# Reading a minibinder's interface with a pierisin-like domain

The surface covered by this binder spans several helices, a short strand and neighbouring loops of a pierisin-like domain-containing protein from Microbacterium. It mixes aromatic and aliphatic side chains with charged groups and exposed backbone. The minibinder has 64 residues, arranged as three helices and a short strand.

Target sequence: MGKFGNAFVDLWQAVVKGGKDANVRLPELTRKVDDHLEDFKIKVKQLDGTDAPDLTGSRTNRVDRTTNELLYRGDDRPPSVIFEEGFQVRDASNNNYNEFVRQNTHSNFVSTTTNPDLQWPAGYRYTVDAPGGIDADATIPDNPFGPNSYRPETEISFQGGIPRENIVGAHPVSNGTLGEWVPNPHYSGDR

Starting binder sequence: MTVEDAKLILASMIAIRDDLKEKFEESENGYISKAEAKKYIDKLIELAKILDSGNAEAFYKLKQ

Structure prediction before any mutation:
């Protein structure tokens, strides 16, 4: 049943119908969103008797990665595409990093993980050898995917994407099992 | 969908609410354009529909 999806659709329709101006009052919108989320918190708590995490955030400065370990990325696009193009960003105009990390938006960032065992529902797991990146956990306090979350991602994000020369290779993934390694012929060992 | 997946999706929706509150605190007059407000509401709708459907895979694929 689409209870919570319908609530936000109905909220928006009421905002559009009730307002004659091109603008919306932020305190009123925020309160209505919060009221619906309180109802949802109650329903989710009913599933097993525990609260959802209360991950509040604030503005932060970017903190860059200081380590050099290999990184991993699940992706449905095959090596025939990724080894030729690298990992391209979904929206080069969206540099809102906080939004990308917290809300999984299309952006000018490409995510990886330091955890080779993190299960992404994807057809391939790529291995990346790239310097730098943004340390999501250090940059975003109360990251919903942070070290105290249900499913820590240990995310390292690359603004502008990941060039093909920094991709070591890939394993195909079938039902969570890694298949045979496929090396990337464009990988540059000059590191 | 596991209960843990549902809680993580809810945590993402709370983060969107927090971003909206930050916009309010930064605003000069407490108003935002309907176009910008829709960006926040559309994200909430997308996450809420994922949760209603029980399709946790859709949530994790948002980052692809």
């Amino acid at each position: 049943m689409g209870k919570f999806g319908n609530a936000f659709v109905d909220l928006w329709q009421a905002v559009v119908k009730g307002g004659k101006d091109a603008n919306v009052r932020l305190p009123e919108l925020t309160r209505k969103v919060d009221d619906h989320l309180e109802d949802f918190k109650i329903k989710v708590k009913q599933l097993d008797g525990t609260d959802a995490p209360d991950l509040t955030g604030s503005r932060t400065n970017r903190v860059d990665r200081t380590t050099n370990e290999l990184l991993y990325r699940g992706d449905d696009r095959p090596p025939s595409v990724i080894f030729e193009e690298g990992f391209q960003v979904r929206d080069a105009s969206n540099n809102n990093y906080n939004e990308f990390v917290r809300q999984n938006t299309h952006s000018n960032f490409v995510s990886t993980t330091t955890n080779p065992d993190l299960q992404w529902p994807a057809g391939y797991r790529y291995t990346v050898d790239a310097p730098g990146g943004i340390d999501a956990d250090a940059t975003i306090p109360d990251n919903p995917f942070g070290p105290n979350s249900y499913r820590p991602e240990t995310e390292i994000s690359f603004q502008g994407g990941i060039p093909r020369e920094n991709i070591v290779g890939a394993h195909p993934v079938s039902n969570g099992t890694l298949g045979e390694w496929v090396p990337n012929p464009h990988y540059s060992g000059d590191r | 969908m596991t209960v843990e997946d549902a809680k993580l999706i809810l945590a993402s929706m709370i983060a969107i609410r927090d971003d909206l509150k930050e916009k309010f605190e930064e605003s000069e007059n407490g108003y935002i354009s309907k176009a910008e407000a829709k960006k926040y509401i559309d994200k909430l709708i997308e996450l809420a529909k994922i949760l209603d459907s029980g399709n946790a895979e859709a949530f994790y694929k948002l980052k692809q």

All structures and binding outcomes here are computational estimates, and none has been measured. Each variant is built on and compared with the reference, the best design up to that point. Edits always name binder residues.

## Helix 1 and the region around the strand

What does L20M do, given that this helix 1 leucine rests against target L26, L29 and T30?

Result: The calculation disfavors it. Methionine keeps those partners and adds target V33, while contacts shift around binder K34. The branched, less flexible leucine may fit this nonpolar patch better.

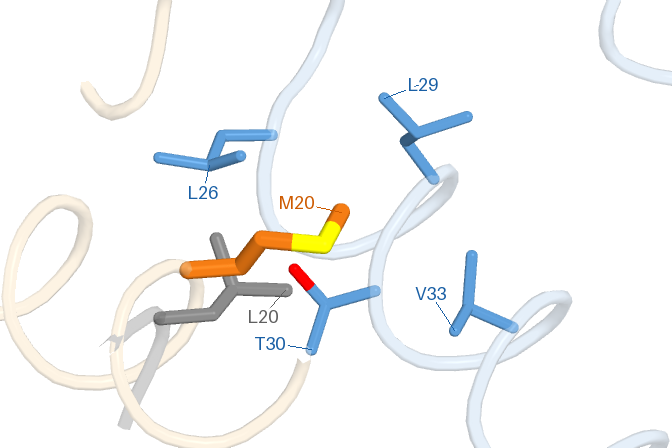
L20M beside target L26, L29, T30 and V33, with the old side chain gray, the new one orange and target residues blue. Each close-up shows one of several predicted models, with close polar atoms joined by dashes; the discussion ignores those that don't recur across predictions.

How do S33A, K34N and L62V fare together? Binder S33, in the strand, grazes target A22 and N23. Binder K34, in helix 2, hydrogen-bonds to the backbone of target G19, D21 and A22, and binder L62, in helix 3, leans on target N104.

Result: Predicted binding is essentially unchanged, and the reference stays. Both new residues near the strand hydrogen-bond with target N23, and the backbone link to target A22 survives, while valine only brushes target N104. Gains and losses may cancel.

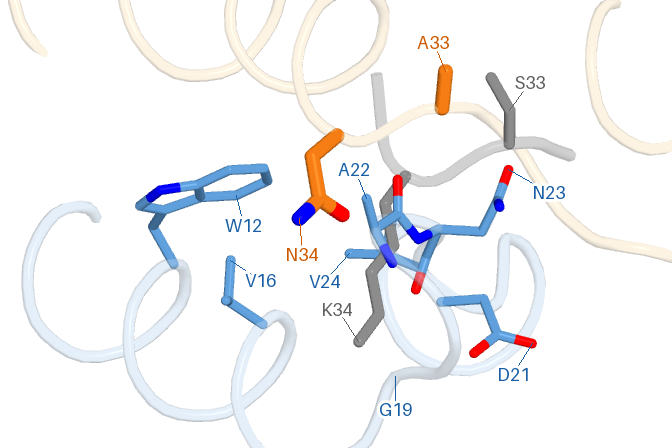
K34N and S33A near target W12, G19, D21, A22, N23 and V24.

In helix 1, I14 lies against target K41. What follows from I14E?

Result: This is a poorer predicted binder, although glutamate forms a salt bridge with that lysine. The ion pair probably fails to repay the lost nonpolar surface and the cost of drawing a charge out of water.

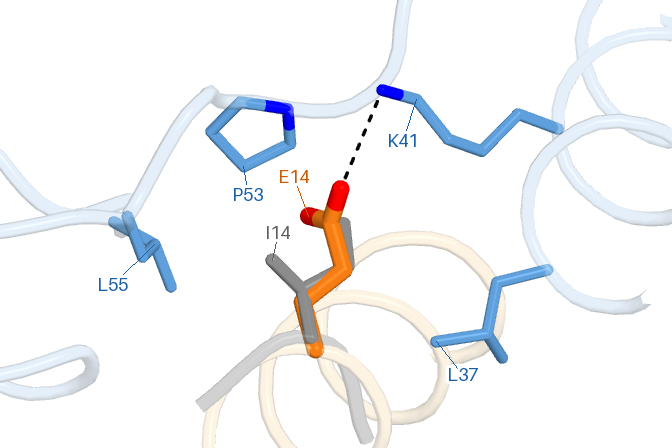
I14E with target L37, K41, P53 and L55.

What happens with K34A alone, which removes the side chain reaching toward the backbone of target G19 and D21?

Result: The calculation has no real preference, so lysine stays. Alanine touches target K20 and A22 and retains the backbone hydrogen bond with the latter. As with asparagine, the main chain appears to supply what matters.

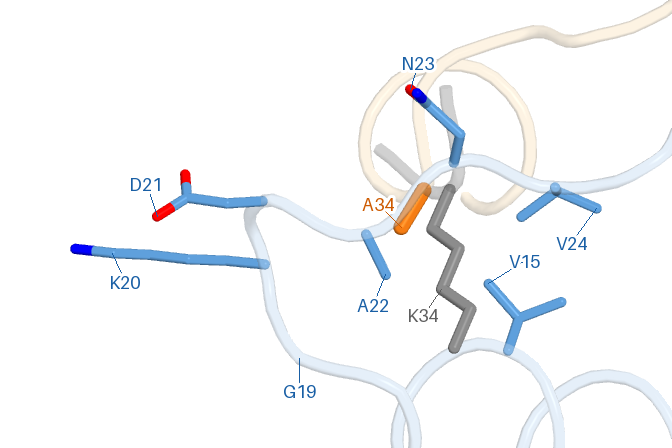
K34A near target G19, K20, D21, A22 and V24.

## Along the face of helix 1

How does the combination E4L, L10Y and K61M compare? In helix 1, E4 touches target Y150, and L10 nestles among target F40, K41, V44 and A52. In helix 3, K61 forms a salt bridge with target D76.

Result: The variant is disfavored by the calculation. The new leucine and methionine find no lasting partners, tyrosine hydrogen-bonds to the backbone of target L37, and the binder settles differently. Crowding by the ring or the lost salt bridge could be responsible, but the edits cannot be separated.

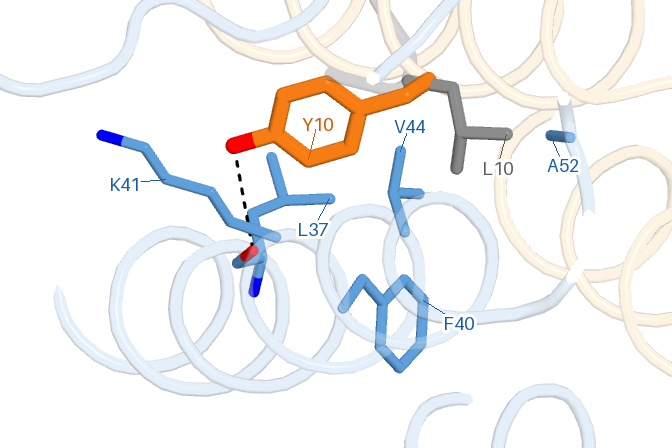
L10Y among target L37, F40, K41, V44 and A52.

Binder R17 lies along target V33 and L37 and pairs with target D34, but also sits near the positive target K41. What is the effect of R17V?

Result: Valine makes a poorer predicted binder. It keeps the nonpolar contacts but gives up the salt bridge, which seems to be worth more than relief from the neighbouring positive charge.

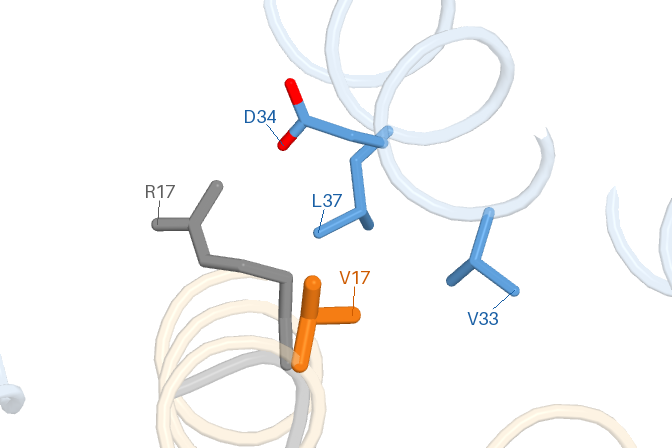
R17V facing target V33, D34 and L37.

What about V3A, A6R and D18N, all in helix 1? Binder V3 touches target L47 and D48, binder A6 grazes target L47, and binder D18 skims target T56 and R102.

Result: The calculation favors this variant, which becomes the reference with all three edits. Alanine makes little contact, but arginine lies along target V44 and L47 and takes over the salt bridge to target D48 from binder K7. Asparagine meets target G57 and hydrogen-bonds to target D142, an acid that aspartate would tend to repel. Either may help, though neither is tested alone.

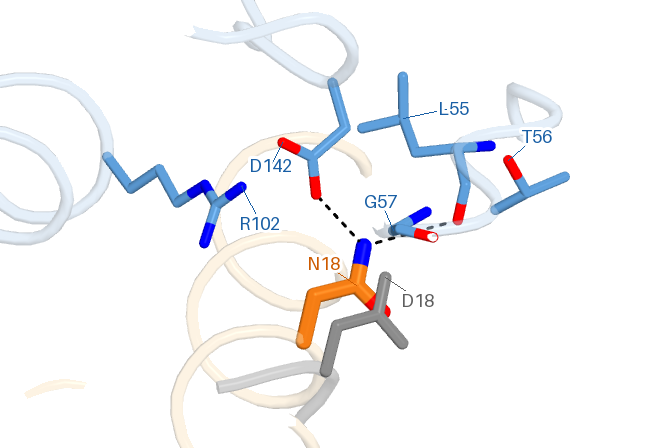
D18N near target L55, T56, G57, R102 and D142.

## Helices 2 and 3

In helix 3, F59 rests on target F145. Does F59Y change anything?

Result: Predicted binding stays level, and phenylalanine is kept. Tyrosine preserves the aromatic contact, and its hydroxyl finds no evident target partner.

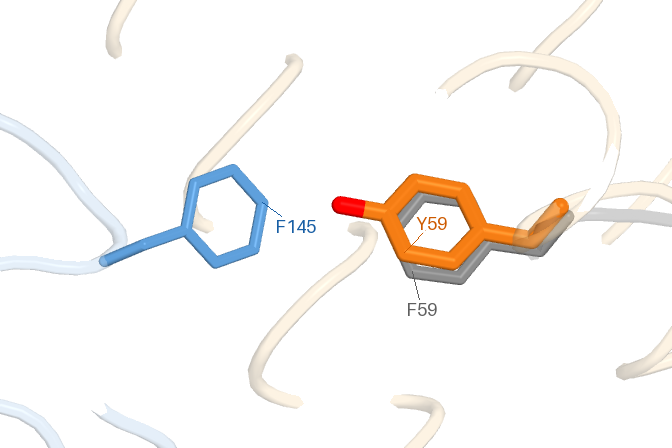
F59Y beside target F145.

The binder's terminal Q64 hydrogen-bonds through its backbone to target R73 and R90, and also bonds to the backbone of target D76 and P121. How does Q64A fare?

Result: The calculation is indifferent, so the reference stands. Alanine only skims target R73, N104 and W120. Hydrogen bonds at a presumably mobile chain end may contribute little.

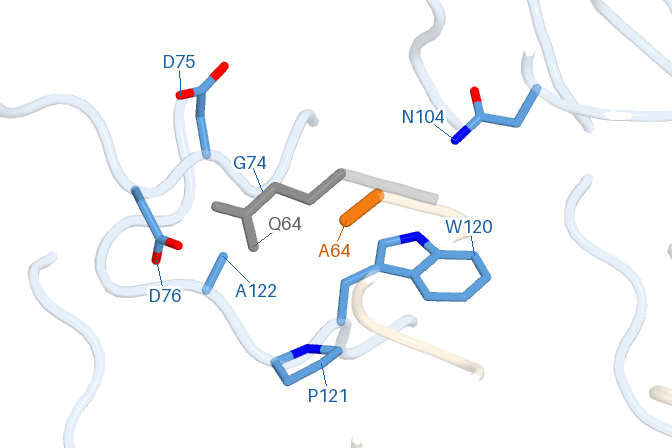
Q64A near target D75, D76, N104, W120 and P121.

In helix 2, D52 hydrogen-bonds to the target backbone from G2 to G5. What comes of D52E?

Result: Glutamate gives a better predicted binder and is carried forward. It lies against target G2, F4 and G5, keeping a hydrogen bond to the backbone of F4. An acid suits the exposed amides at the start of a helix, and the longer side chain may reach them with less strain.

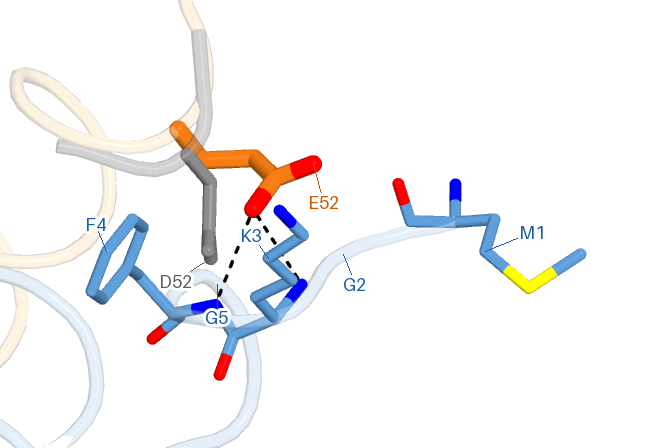
D52E beside target G2, K3, F4 and G5.

Binder K38, also in helix 2, leans on target W12. What does K38L do?

Result: Neither version is a clearly better predicted binder, and lysine remains. Leucine adds contacts with target V15 and V16, but lysine's hydrocarbon stem may already cover the tryptophan well enough.

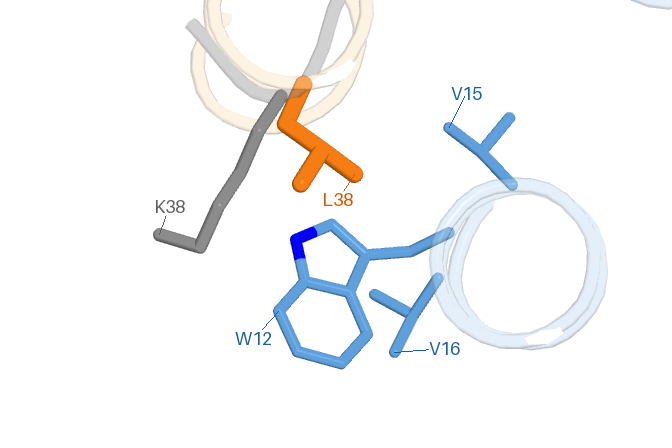
K38L with target W12, V15 and V16.

What happens when E52N alters the glutamate now lying against target G2, F4 and G5?

Result: The edit is disfavored by the calculation. Asparagine still hydrogen-bonds to the backbone of target F4 and G5, but it is shorter and neutral. Since glutamate also outdoes aspartate, reach probably matters, perhaps together with charge.

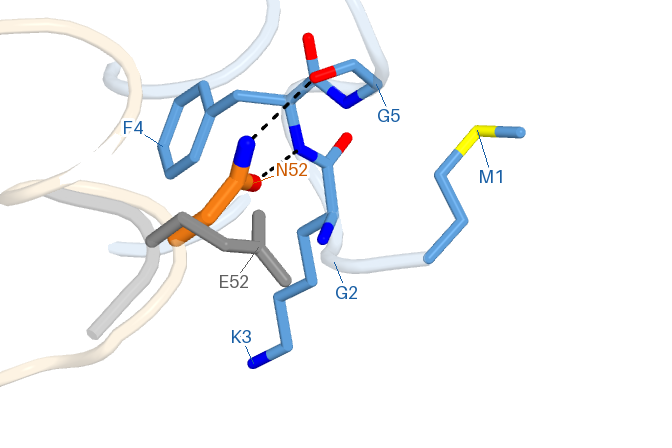
E52N beside target G2, K3, F4 and G5.

## The nonpolar patches and their borders

How do R6Q, L8A and F24M act together in helix 1? Binder R6 pairs with target D48, binder L8 contacts target F145 and R151, and binder F24 covers target L26 and P27.

Result: This is a much poorer predicted binder. Glutamine touches target L47 without a salt bridge, and alanine merely grazes target Y150. Methionine keeps the ring's partners and adds target T30. Binder K7 returns to target D48, so lost nonpolar packing may matter more than charge, but no edit is isolated.

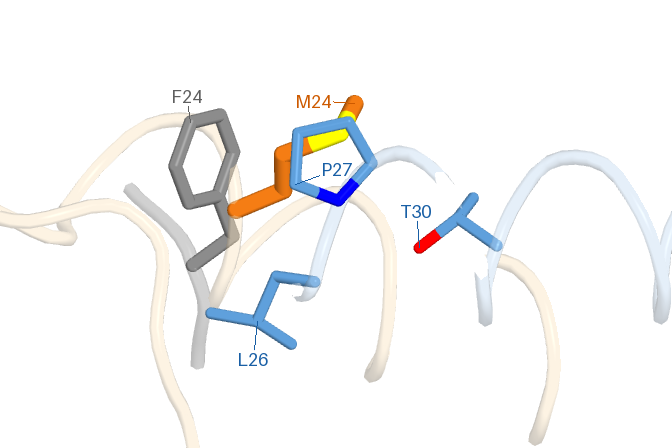
F24M against target L26, P27 and T30.

Binder K7 lies against target P53 and Y150 and hydrogen-bonds to the tyrosine. What is the outcome of K7W?

Result: The calculation strongly disfavors it. Tryptophan sits among target V44, A52, P53 and L55, the binder moves, and binder E4 and L8 lose their hold on target Y150, F145 and R151. The bulky ring seems to pull helix 1 away from that loop.

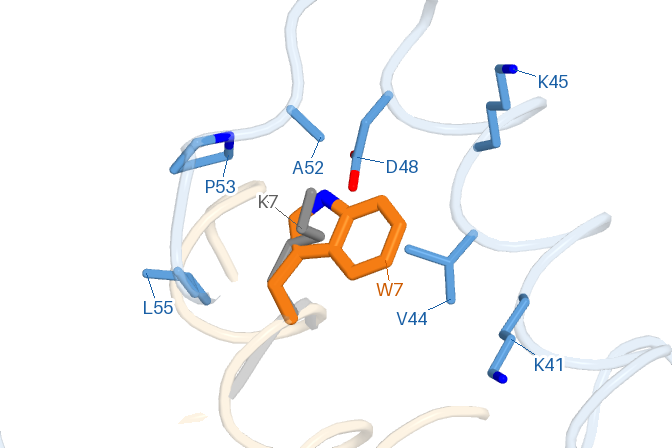
K7W near target V44, A52, P53 and L55, with the old binder superimposed on the new pose.

What do I14W, N18F and I41E do as a set? Binder I14 touches target K41 and L55, and binder N18 meets target G57 and the backbone of target L55. In helix 2, I41 sits among target L11, W12, V15 and L29.

Result: The variant is a far poorer predicted binder, and its placement is too uncertain for contacts to be read. A charge in a hydrophobic pocket and added bulk on helix 1 are both plausible causes.

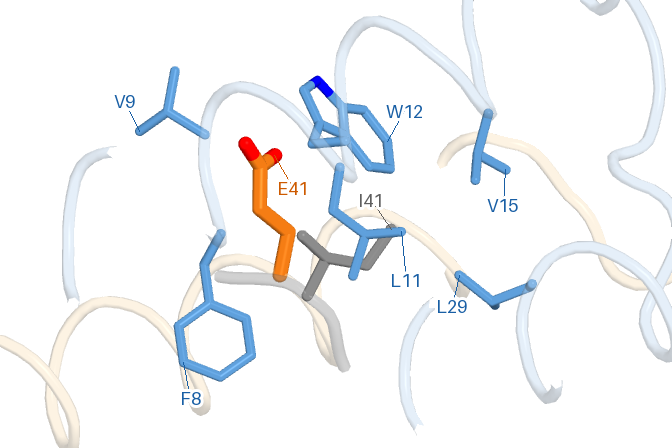
I41E with target F8, L11, W12, V15 and L29.

## Helix 3 and the surface around target Q103

In the current reference, Q64 touches target D75 and D76 and hydrogen-bonds with target D76 and R90. How does Q64R compare?

Result: The calculation rates the two about equally, and glutamine stays. Arginine forms salt bridges with target E153 and E155, but binder K63 already pairs with those acids, which may explain the lack of gain.

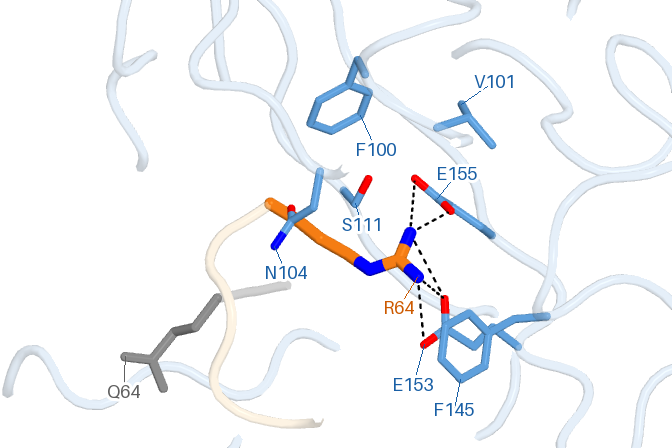
Q64R near target F100, N104, S111, E153 and E155, with the old binder superimposed on the new pose.

Binder K61 forms a salt bridge with target D76 and hydrogen-bonds to the backbone of target P121. What follows from K61I?

Result: Isoleucine is heavily disfavored by the calculation. It makes no stable target contact, and binder K7 and L8 lose contacts as well. Lysine's long, charged side chain appears to anchor helix 3, consistent with the earlier variant containing K61M.

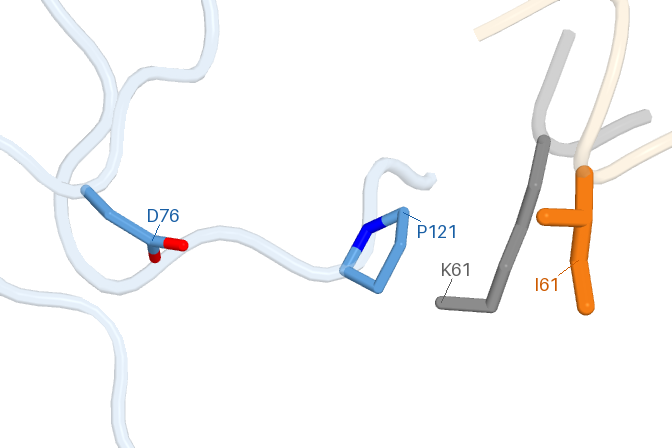
K61I near target D76 and P121.

In helix 1, I16 rests against target Q103. What does I16V do?

Result: The valine variant is a better predicted binder and becomes the reference. It touches the same glutamine, so the contacts do not explain the gain.

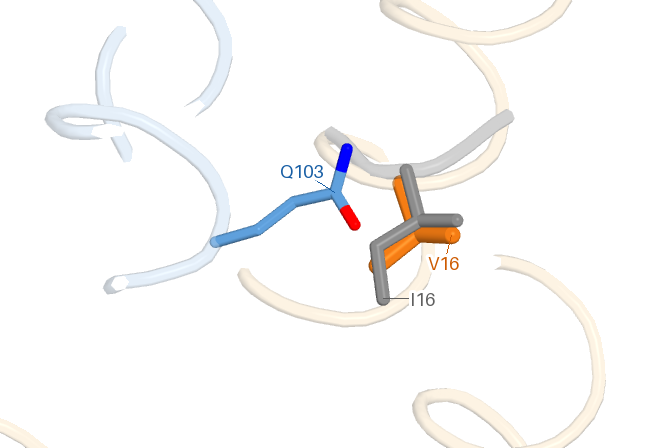
I16V beside target Q103.

## What the target wants from a binder

The best design carries V3A, A6R, I16V, D18N and D52E. It is a far better predicted binder than the starting design, and its interface is modelled with confidence.

Final binder sequence: MTAEDRKLILASMIAVRNDLKEKFEESENGYISKAEAKKYIDKLIELAKILESGNAEAFYKLKQ

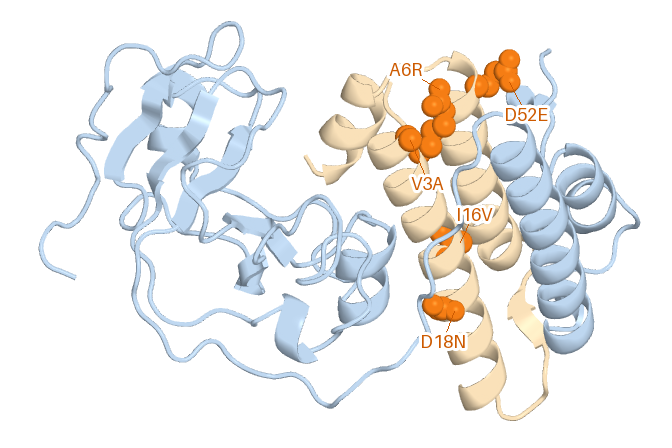
The whole final complex, with the target pale blue, the binder pale orange and side chains that differ from the start shown as orange spheres.

The predictions favor a nonpolar face with closely fitted side chains. Single edits support leucine at binder position 20 against target L29, isoleucine at 14 beside target K41, and valine at 16 against target Q103. Binder L8, L10, F24 and I41 also cover hydrophobic patches, though they are changed only in combinations.

Around that face, the predictions favor long charged residues: binder K61 for target D76, binder R17 for target D34, binder K7 beside target Y150, and binder E52 at the start of the target's first helix. Binder R6, paired with target D48, and binder N18, beside target G57, belong to a favored set whose individual contributions are unknown.

Binder positions 34, 38, 59 and 64 tolerate the substitutions tried, and extra contacts there bring no predicted gain. The calculations argue against a bulky ring at binder position 7, an acid at 14, a shorter side chain at 52, and hydrophobic replacements for the salt-bridging residues at 17 and 61.